# Antibody substitutions against a DUF3194 domain-containing protein

The target was a DUF3194 domain-containing protein from the TACK group.

Target sequence: METVEDIGLPELTSEQIEELCSVAEEAARKHVLSKVSPKRIESLNISVETEGTKPVTITVDVEVSLSPIMKNFNVEKLADEAVKEAFSSVEKYLRELKCQSEK

Starting antibody Fv, numbered sequentially along each chain: VH: EVQLQQSGPELVKPGASVKMSCKASGYILKGDTIHWVKQKPGQGLEWIGYIFLFKGLAKYNEKFKGKATLTSDKSSSTAYMELSSLTSEDSAVYYCARYNIHIYWGQGTLVTVSA VL: DIVMTQSPATLSVTPGDRVSLSCRASQSIDEFLHWYRQKSHESPRLLIKYADLLESGIPSRFSGSGSGSDFTLSINSVEPEDVGVYYCQNVWTRVLTFGSGTKLEIK

Predicted complex (target, then binder):
Amino acid sequence: METVEDIGLPELTSEQIEELCSVAEEAARKHVLSKVSPKRIESLNISVETEGTKPVTITVDVEVSLSPIMKNFNVEKLADEAVKEAFSSVEKYLRELKCQSEK
Amino acid sequence: EVQLQQSGPELVKPGASVKMSCKASGYILKGDTIHWVKQKPGQGLEWIGYIFLFKGLAKYNEKFKGKATLTSDKSSSTAYMELSSLTSEDSAVYYCARYNIHIYWGQGTLVTVSA
Amino acid sequence: DIVMTQSPATLSVTPGDRVSLSCRASQSIDEFLHWYRQKSHESPRLLIKYADLLESGIPSRFSGSGSGSDFTLSINSVEPEDVGVYYCQNVWTRVLTFGSGTKLEIK
């Protein structure tokens, strides 16, 4: 759904890539659930894919289907916001990794 | 409509391993997770972990790390759980549950560990 | 981990009684709680989603209420088919934890 970003220069382990995907997915999920009651959500599909290790490219796609009673709700804006939250959380995780690797 | 079909009962010896399956049907989203839950006879429900069906990313309850291994095969929409180094404490019904926003349960797989 | 505490452990009733089952979370989980009934040798059956949303196909005699850390499942007129063990489930996180259950019996 959303943009592919080159996350950067640090070489990440397989375990770190899995954690990164988990961080991204949870951030997107939390954002959606903070804006829309789960009672009004028919489905939520959050897909986080990675390519490479140096650099790592991360793709985040968020698809939300709401109850028909929510037909005037801007689902596309919600999905875009969730993707932004996912990448914000990824950046935070990477900054924390950089701090740990120094000293 | 059947949504989750689990593999049949297993009678196994201590020290062996067992691998059970959970096949999802119907419309399946990339974000769908399969959770695994243990229930010993006469006892409550204990969460083991989950796996994304299509992506294969798994997370575990710390208590079950080293005991349970979760895998998936997206081409068949099937999740697997393998239990290793079986003891009598592993005798239980094991449920899978498909969860995203809504939850759907499988029928359970009975595992009996007997000498 | 979030601990889910259910009470009472066992509830013996007569058909037609109004009953209430309690579930308490060790921290606030907003409305992120499900209720199940499990009959002998069966999978848990979802009754109530997100504290108060009745699952499709579940009789209207079942209802849920509460938010935060205190939740109630109510059956306004118990029927013999309602015998079983009732579980609450935390769905606040992906670490899905269950209460110890309340066994509902018919006298």

All structures and effects described here are a structural model's predictions, unverified by experiment.

## 1. Heavy N100D

Heavy N100D, in CDR-H3, was predicted to be harmless. The asparagine had donated a hydrogen bond to the backbone of target L44, whereas aspartate only grazed that strand. Heavy K30 and F52 also lost contacts, while heavy D32 gained a hydrogen bond to target N45. The original bond therefore seemed dispensable, but with no net gain the starting design remained the current lead.

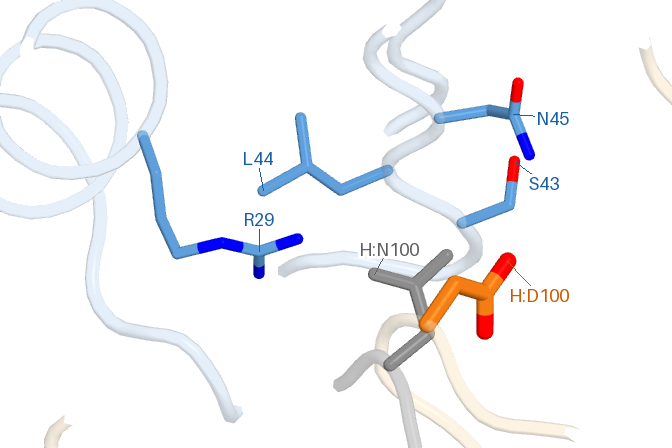
Heavy N100D near target R29, S43, L44 and N45, with the old side chain in gray, the new one in orange and target residues in blue. Only one of the repeated predictions is pictured each time, with dashes for its possible hydrogen bonds; the discussion ignores those that don't recur across predictions.

## 2. Heavy L57V and light Y50P

Together, heavy L57V and light Y50P were predicted to diminish binding sharply. Heavy L57, in CDR-H2, had rested against target E18 and S22 on a helix, and light Y50, in CDR-L2, against target P38 and K39. The model could not place the mutant reliably. Valine shortens the side chain, and proline removes a ring face and constrains the backbone, so either could have been responsible.

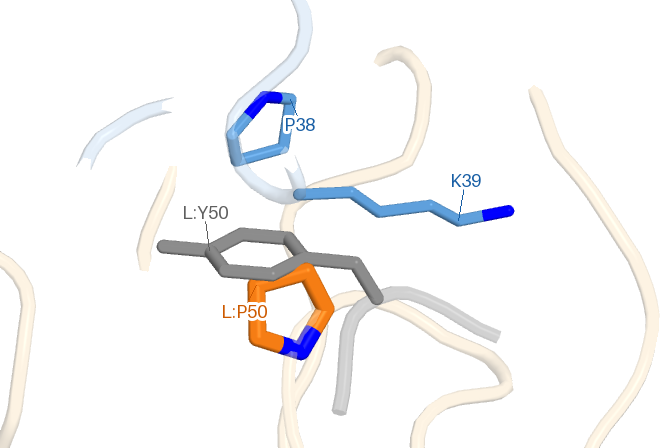
Light Y50P beside target P38 and K39.

## 3. Heavy L29Y and heavy I101R

The predicted effect of heavy L29Y with heavy I101R was strongly negative. Heavy L29, in CDR-H1, had touched target N45, while heavy I101, in CDR-H3, had nestled against target I41 and L44. No dependable complex emerged. A charged arginine would plausibly suit that hydrophobic patch poorly, although this pair could not separate its effect from the tyrosine's.

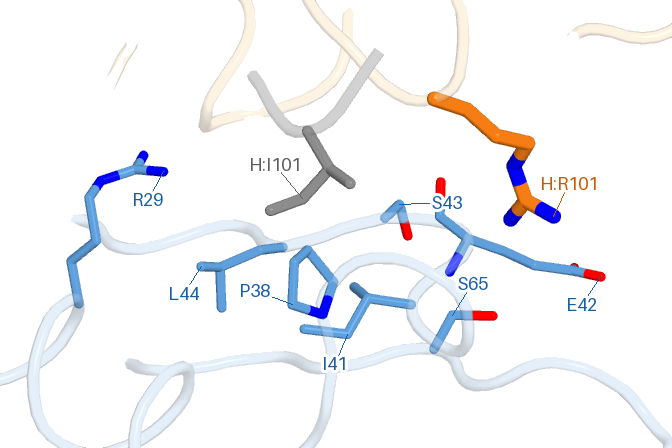
Heavy I101R, laid onto the earlier design's pose, near target R29, P38, I41, S43 and L44.

## 4. Heavy L57I and light Y50H

With heavy L57I and light Y50H, predicted binding was much weaker, and the antibody's placement became uncertain. Isoleucine branches closer to the backbone than leucine, which may have spoiled the fit against target E18 and S22. Histidine offers a smaller, more polar ring than tyrosine to target P38 and K39. Neither explanation was tested alone.

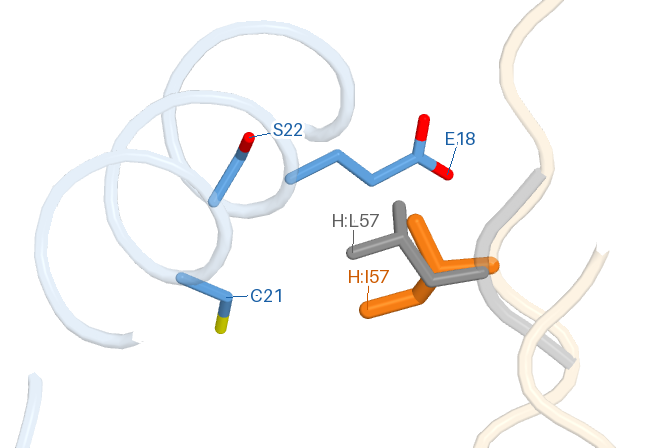
Heavy L57I, laid onto the earlier design's pose, near target E18, C21 and S22.

## 5. Heavy F52M and heavy K59T

Heavy F52M and heavy K59T, both in CDR-H2, were predicted to be very harmful. The phenylalanine had leaned on target E25, and the lysine had formed a salt bridge with target E19. The mutant had no trustworthy binding position. Removing a positive charge opposite this acidic helix was a plausible cost, though the lost ring may also have mattered.

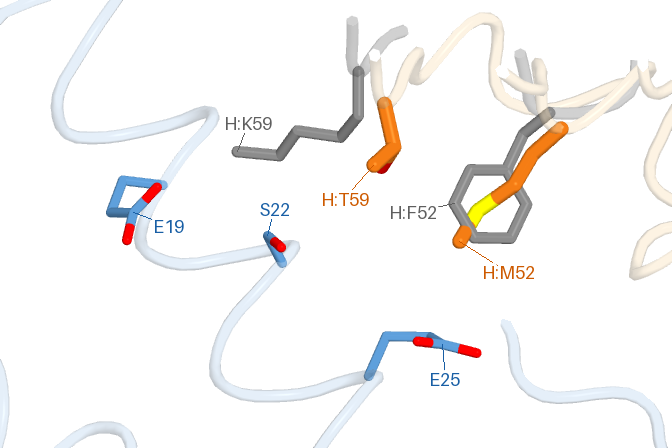
Heavy F52M and K59T, laid onto the earlier design's pose, near target E19, S22 and E25.

## 6. Heavy Y50F and light Y50F

Combining heavy Y50F and light Y50F had an essentially neutral predicted effect. Heavy Y50, in CDR-H2, had only brushed target E26, and its replacement made no lasting contact. Light F50 still lay against target P38 and K39, suggesting that the ring mattered there more than the hydroxyl. Heavy L57 lost touch with target S22, and the current lead was unchanged.

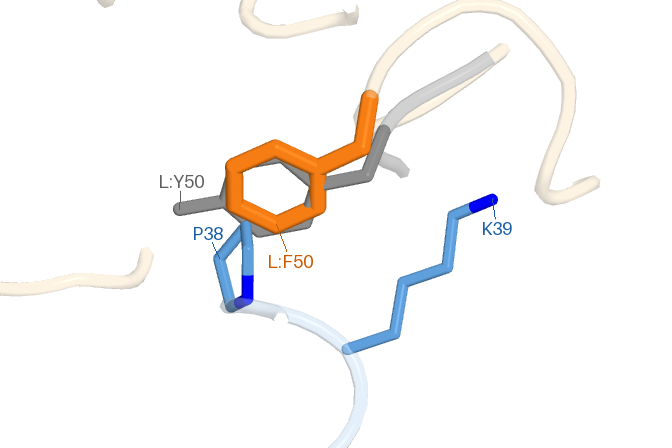
Light Y50F beside target P38 and K39.

## 7. Heavy G31K

On its own, heavy G31K was predicted to diminish binding greatly. This CDR-H1 glycine had hydrogen-bonded through its backbone to target N45, and with lysine the model found no convincing complex. Glycine takes little room and permits unusual backbone angles, so a side chain probably crowded the target strand or reshaped the loop.

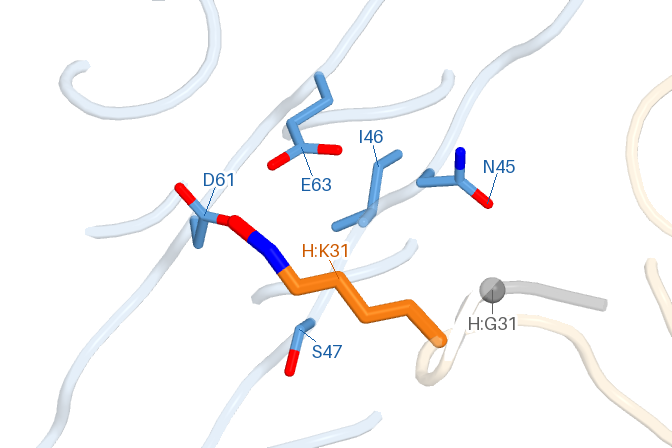
Heavy G31K near target N45, I46, S47, D61 and E63.

## 8. Light Y50I

Predicted binding was weaker with light Y50I, and the mutant could not be positioned with confidence. Tyrosine and phenylalanine had both presented a flat face to target P38 and K39. Isoleucine is hydrophobic but branched, so the site appeared to favor a six-membered aromatic ring, consistent with the proline and histidine mutants.

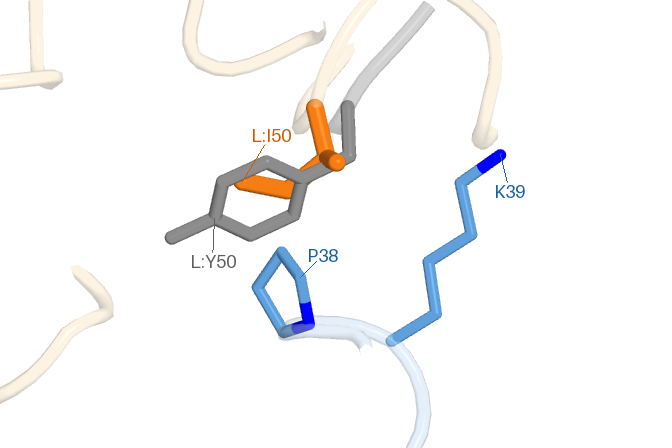
Light Y50I beside target P38 and K39.

## 9. Heavy F52R

Heavy F52R was predicted to boost binding. Where phenylalanine had merely touched target E25, arginine formed salt bridges with target E18 and E25, hydrogen-bonded to S22, and lay along E18 and C21. Heavy Y50 also gained hydrogen bonds to target E18 and S22.

A long, positive side chain evidently suited the acidic helix, outweighing losses that included heavy H102's bond to the target E42 backbone. This mutant became the current lead.

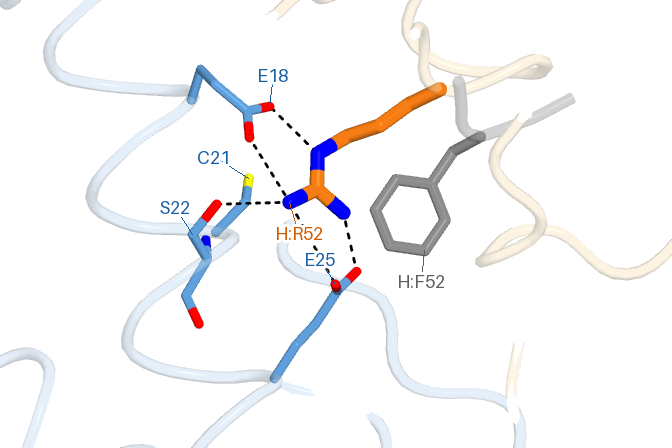
Heavy F52R among target E18, C21, S22 and E25.

## 10. Heavy D32E and heavy R52M

The pairing of heavy D32E and heavy R52M was predicted to be harmful. Neither acid at heavy position 32, in CDR-H1, engaged the target consistently. Methionine preserved the arginine's contact with target E18 and C21 but lacked its salt bridges and hydrogen bond. Those polar losses were the likelier cause, although an indirect effect of heavy D32E remained possible.

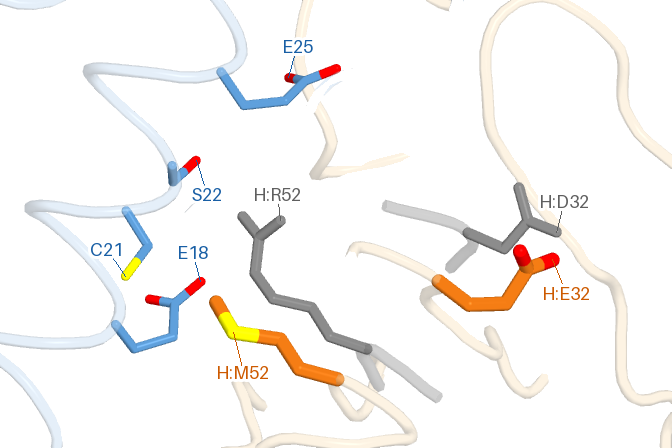
Heavy R52M and D32E with target E18, C21, S22 and E25.

## 11. Heavy L57I and heavy A58R

For heavy L57I with heavy A58R, the predicted effect was severely negative. In the current lead, heavy L57 sat against target I17 and E18, and heavy A58 scarcely reached E18. The mutant yielded no reliable arrangement. Adding positive charge near the acidic helix was thus not enough in this pair, perhaps because of the arginine's bulk or the isoleucine's branching.

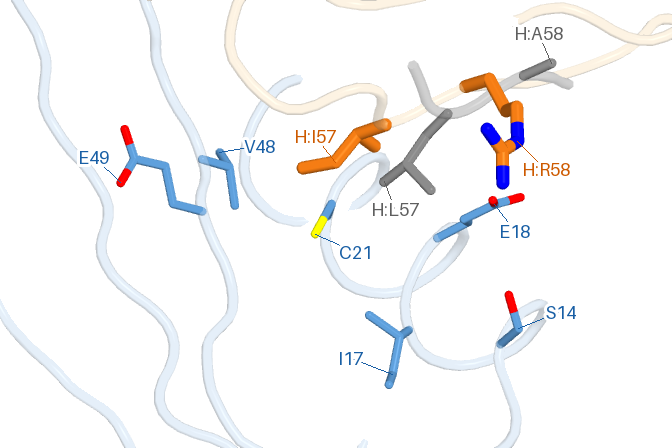
Heavy L57I and A58R near target S14, I17, E18, C21, V48 and E49.

## 12. Heavy D32I and heavy Y50T

Heavy D32I and heavy Y50T together were predicted to diminish binding. Heavy position 32 again made no persistent contact. Heavy Y50 had hydrogen-bonded to target E18 and S22, but threonine, with a much shorter reach, engaged neither. The tyrosine hydroxyl, expendable earlier, seemed to have become useful alongside heavy R52, though this mutant did not isolate it.

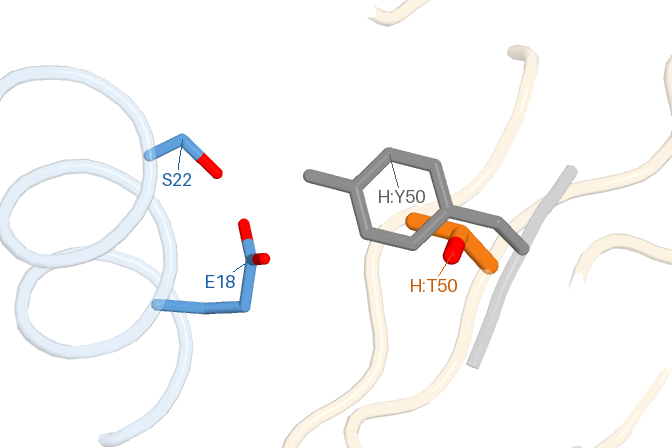
Heavy Y50T near target E18 and S22.

## 13. Heavy R52V

The single substitution heavy R52V was predicted to be harmful. Valine made no sustained contact, giving up the salt bridges to target E18 and E25, and heavy Y50 lost its hold on E18 too. Contacts gained elsewhere did not compensate. This supported the inference that heavy position 52 benefited from both reach and positive charge.

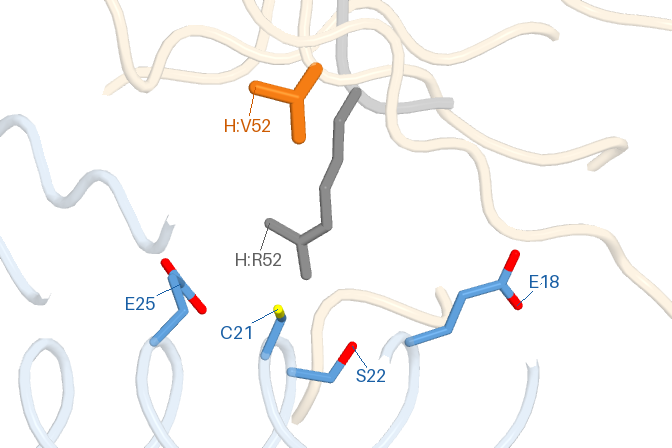
Heavy R52V near target E18, C21, S22 and E25.

## 14. Light L53Y

Light L53Y, in CDR-L2, left predicted binding about the same. Leucine had touched target P38 and K39, while tyrosine shifted to S37 and P38, with mixed gains and losses elsewhere. The position apparently tolerated a larger side chain without profiting from it, and the current lead kept its leucine.

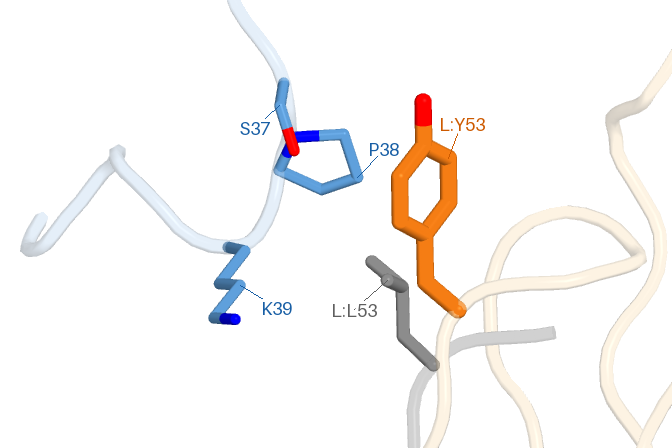
Light L53Y beside target S37, P38 and K39.

## 15. Heavy G31Q and heavy L57W

Predicted binding was far weaker with heavy G31Q and heavy L57W. Glutamine touched target I46 and S47, but the glycine's backbone bond to N45 was gone. Tryptophan met target C21 instead of I17 and E18, while heavy R52 lost its contacts with C21 and S22. The added bulk may have displaced the loops, with neither substitution separately accountable.

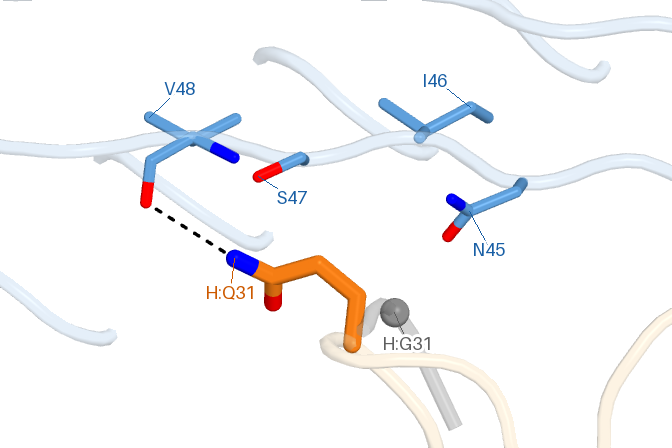
Heavy G31Q beside target N45, I46, S47 and V48.

## 16. Heavy L29Y and heavy N100M

Heavy L29Y with heavy N100M was predicted to be helpful. Leucine had reached only target N45, whereas tyrosine spread across N45, I46, S47 and E63. Methionine traded the hydrogen bond to the target L44 backbone for hydrophobic contact with I46. Heavy Y27 gained a hydrogen bond to target E63, while heavy G31 lost its bond to N45.

Broader coverage of the strands probably explained the gain, but neither substitution could be credited alone. The result also pointed toward heavy I101R as the problem in mutant 3. Both substitutions entered the current lead.

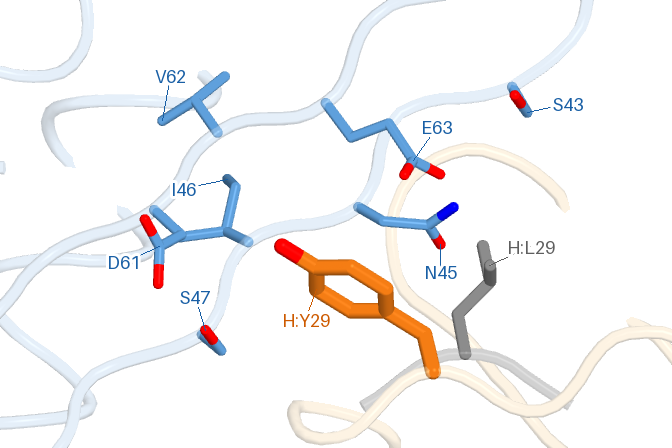
Heavy L29Y near target S43, N45, I46, S47, D61, V62 and E63.

## 17. Heavy G31I and light L53V

Heavy G31I and light L53V had a strongly negative predicted effect, leaving no credible placement. The glycine now only skimmed target E25, I46 and S47, and the leucine lay against target P38 and K39. Valine may have been too short. However, every replacement of heavy G31 had fared badly, suggesting that its smallness or flexibility mattered even without the hydrogen bond.

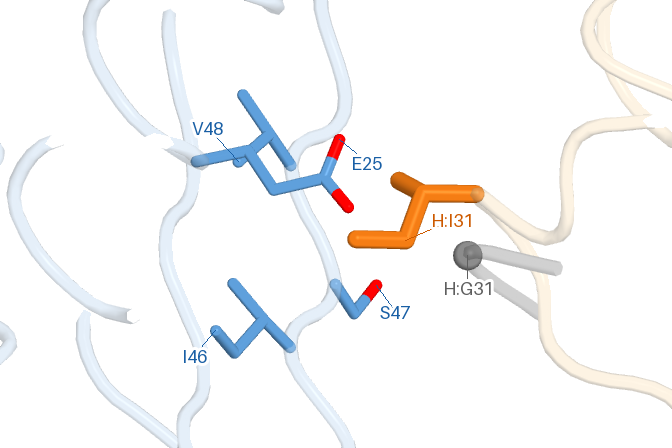
Heavy G31I near target E25, I46, S47 and V48.

## What the predictions favor for this target

The best design was mutant 16, carrying heavy L29Y, F52R and N100M. Its predicted binding was far stronger than the starting design's, although the modelled interface was only moderately certain.

Final sequence: VH: EVQLQQSGPELVKPGASVKMSCKASGYIYKGDTIHWVKQKPGQGLEWIGYIRLFKGLAKYNEKFKGKATLTSDKSSSTAYMELSSLTSEDSAVYYCARYMIHIYWGQGTLVTVSA VL: DIVMTQSPATLSVTPGDRVSLSCRASQSIDEFLHWYRQKSHESPRLLIKYADLLESGIPSRFSGSGSGSDFTLSINSVEPEDVGVYYCQNVWTRVLTFGSGTKLEIK

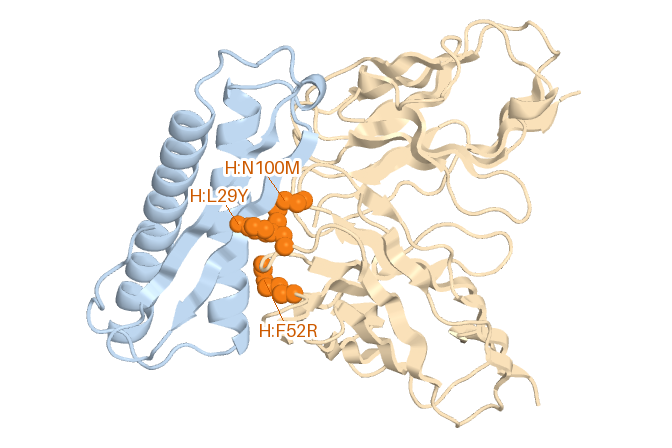
The final complex, with the target in pale blue, the binder in pale orange and side chains that differ from the start as orange spheres.

Against the target's acidic helix, the predictions favored long, positive side chains and hydrogen-bond donors. Heavy R52, the best-supported gain, paired with target E18 and E25, and heavy Y50 bonded to E18. Heavy K59 met target E19, and light R94, never varied, met E25.

Along the target strands, they favored aromatic and hydrophobic coverage: heavy Y29 over target N45 to S47 and E63, heavy M100 against I46, and heavy I101 against the patch around I41 and L44. At target P38, they favored tyrosine or phenylalanine at light position 50, with leucine or tyrosine at light position 53.

The clearest things to avoid were a side chain at heavy position 31, a short, uncharged residue at heavy position 52, and loss of the ring at light position 50. Replacing heavy L57, removing the charge of heavy K59, shortening heavy Y50 or putting arginine at heavy position 101 also looked unfavorable, though that evidence came only from paired substitutions.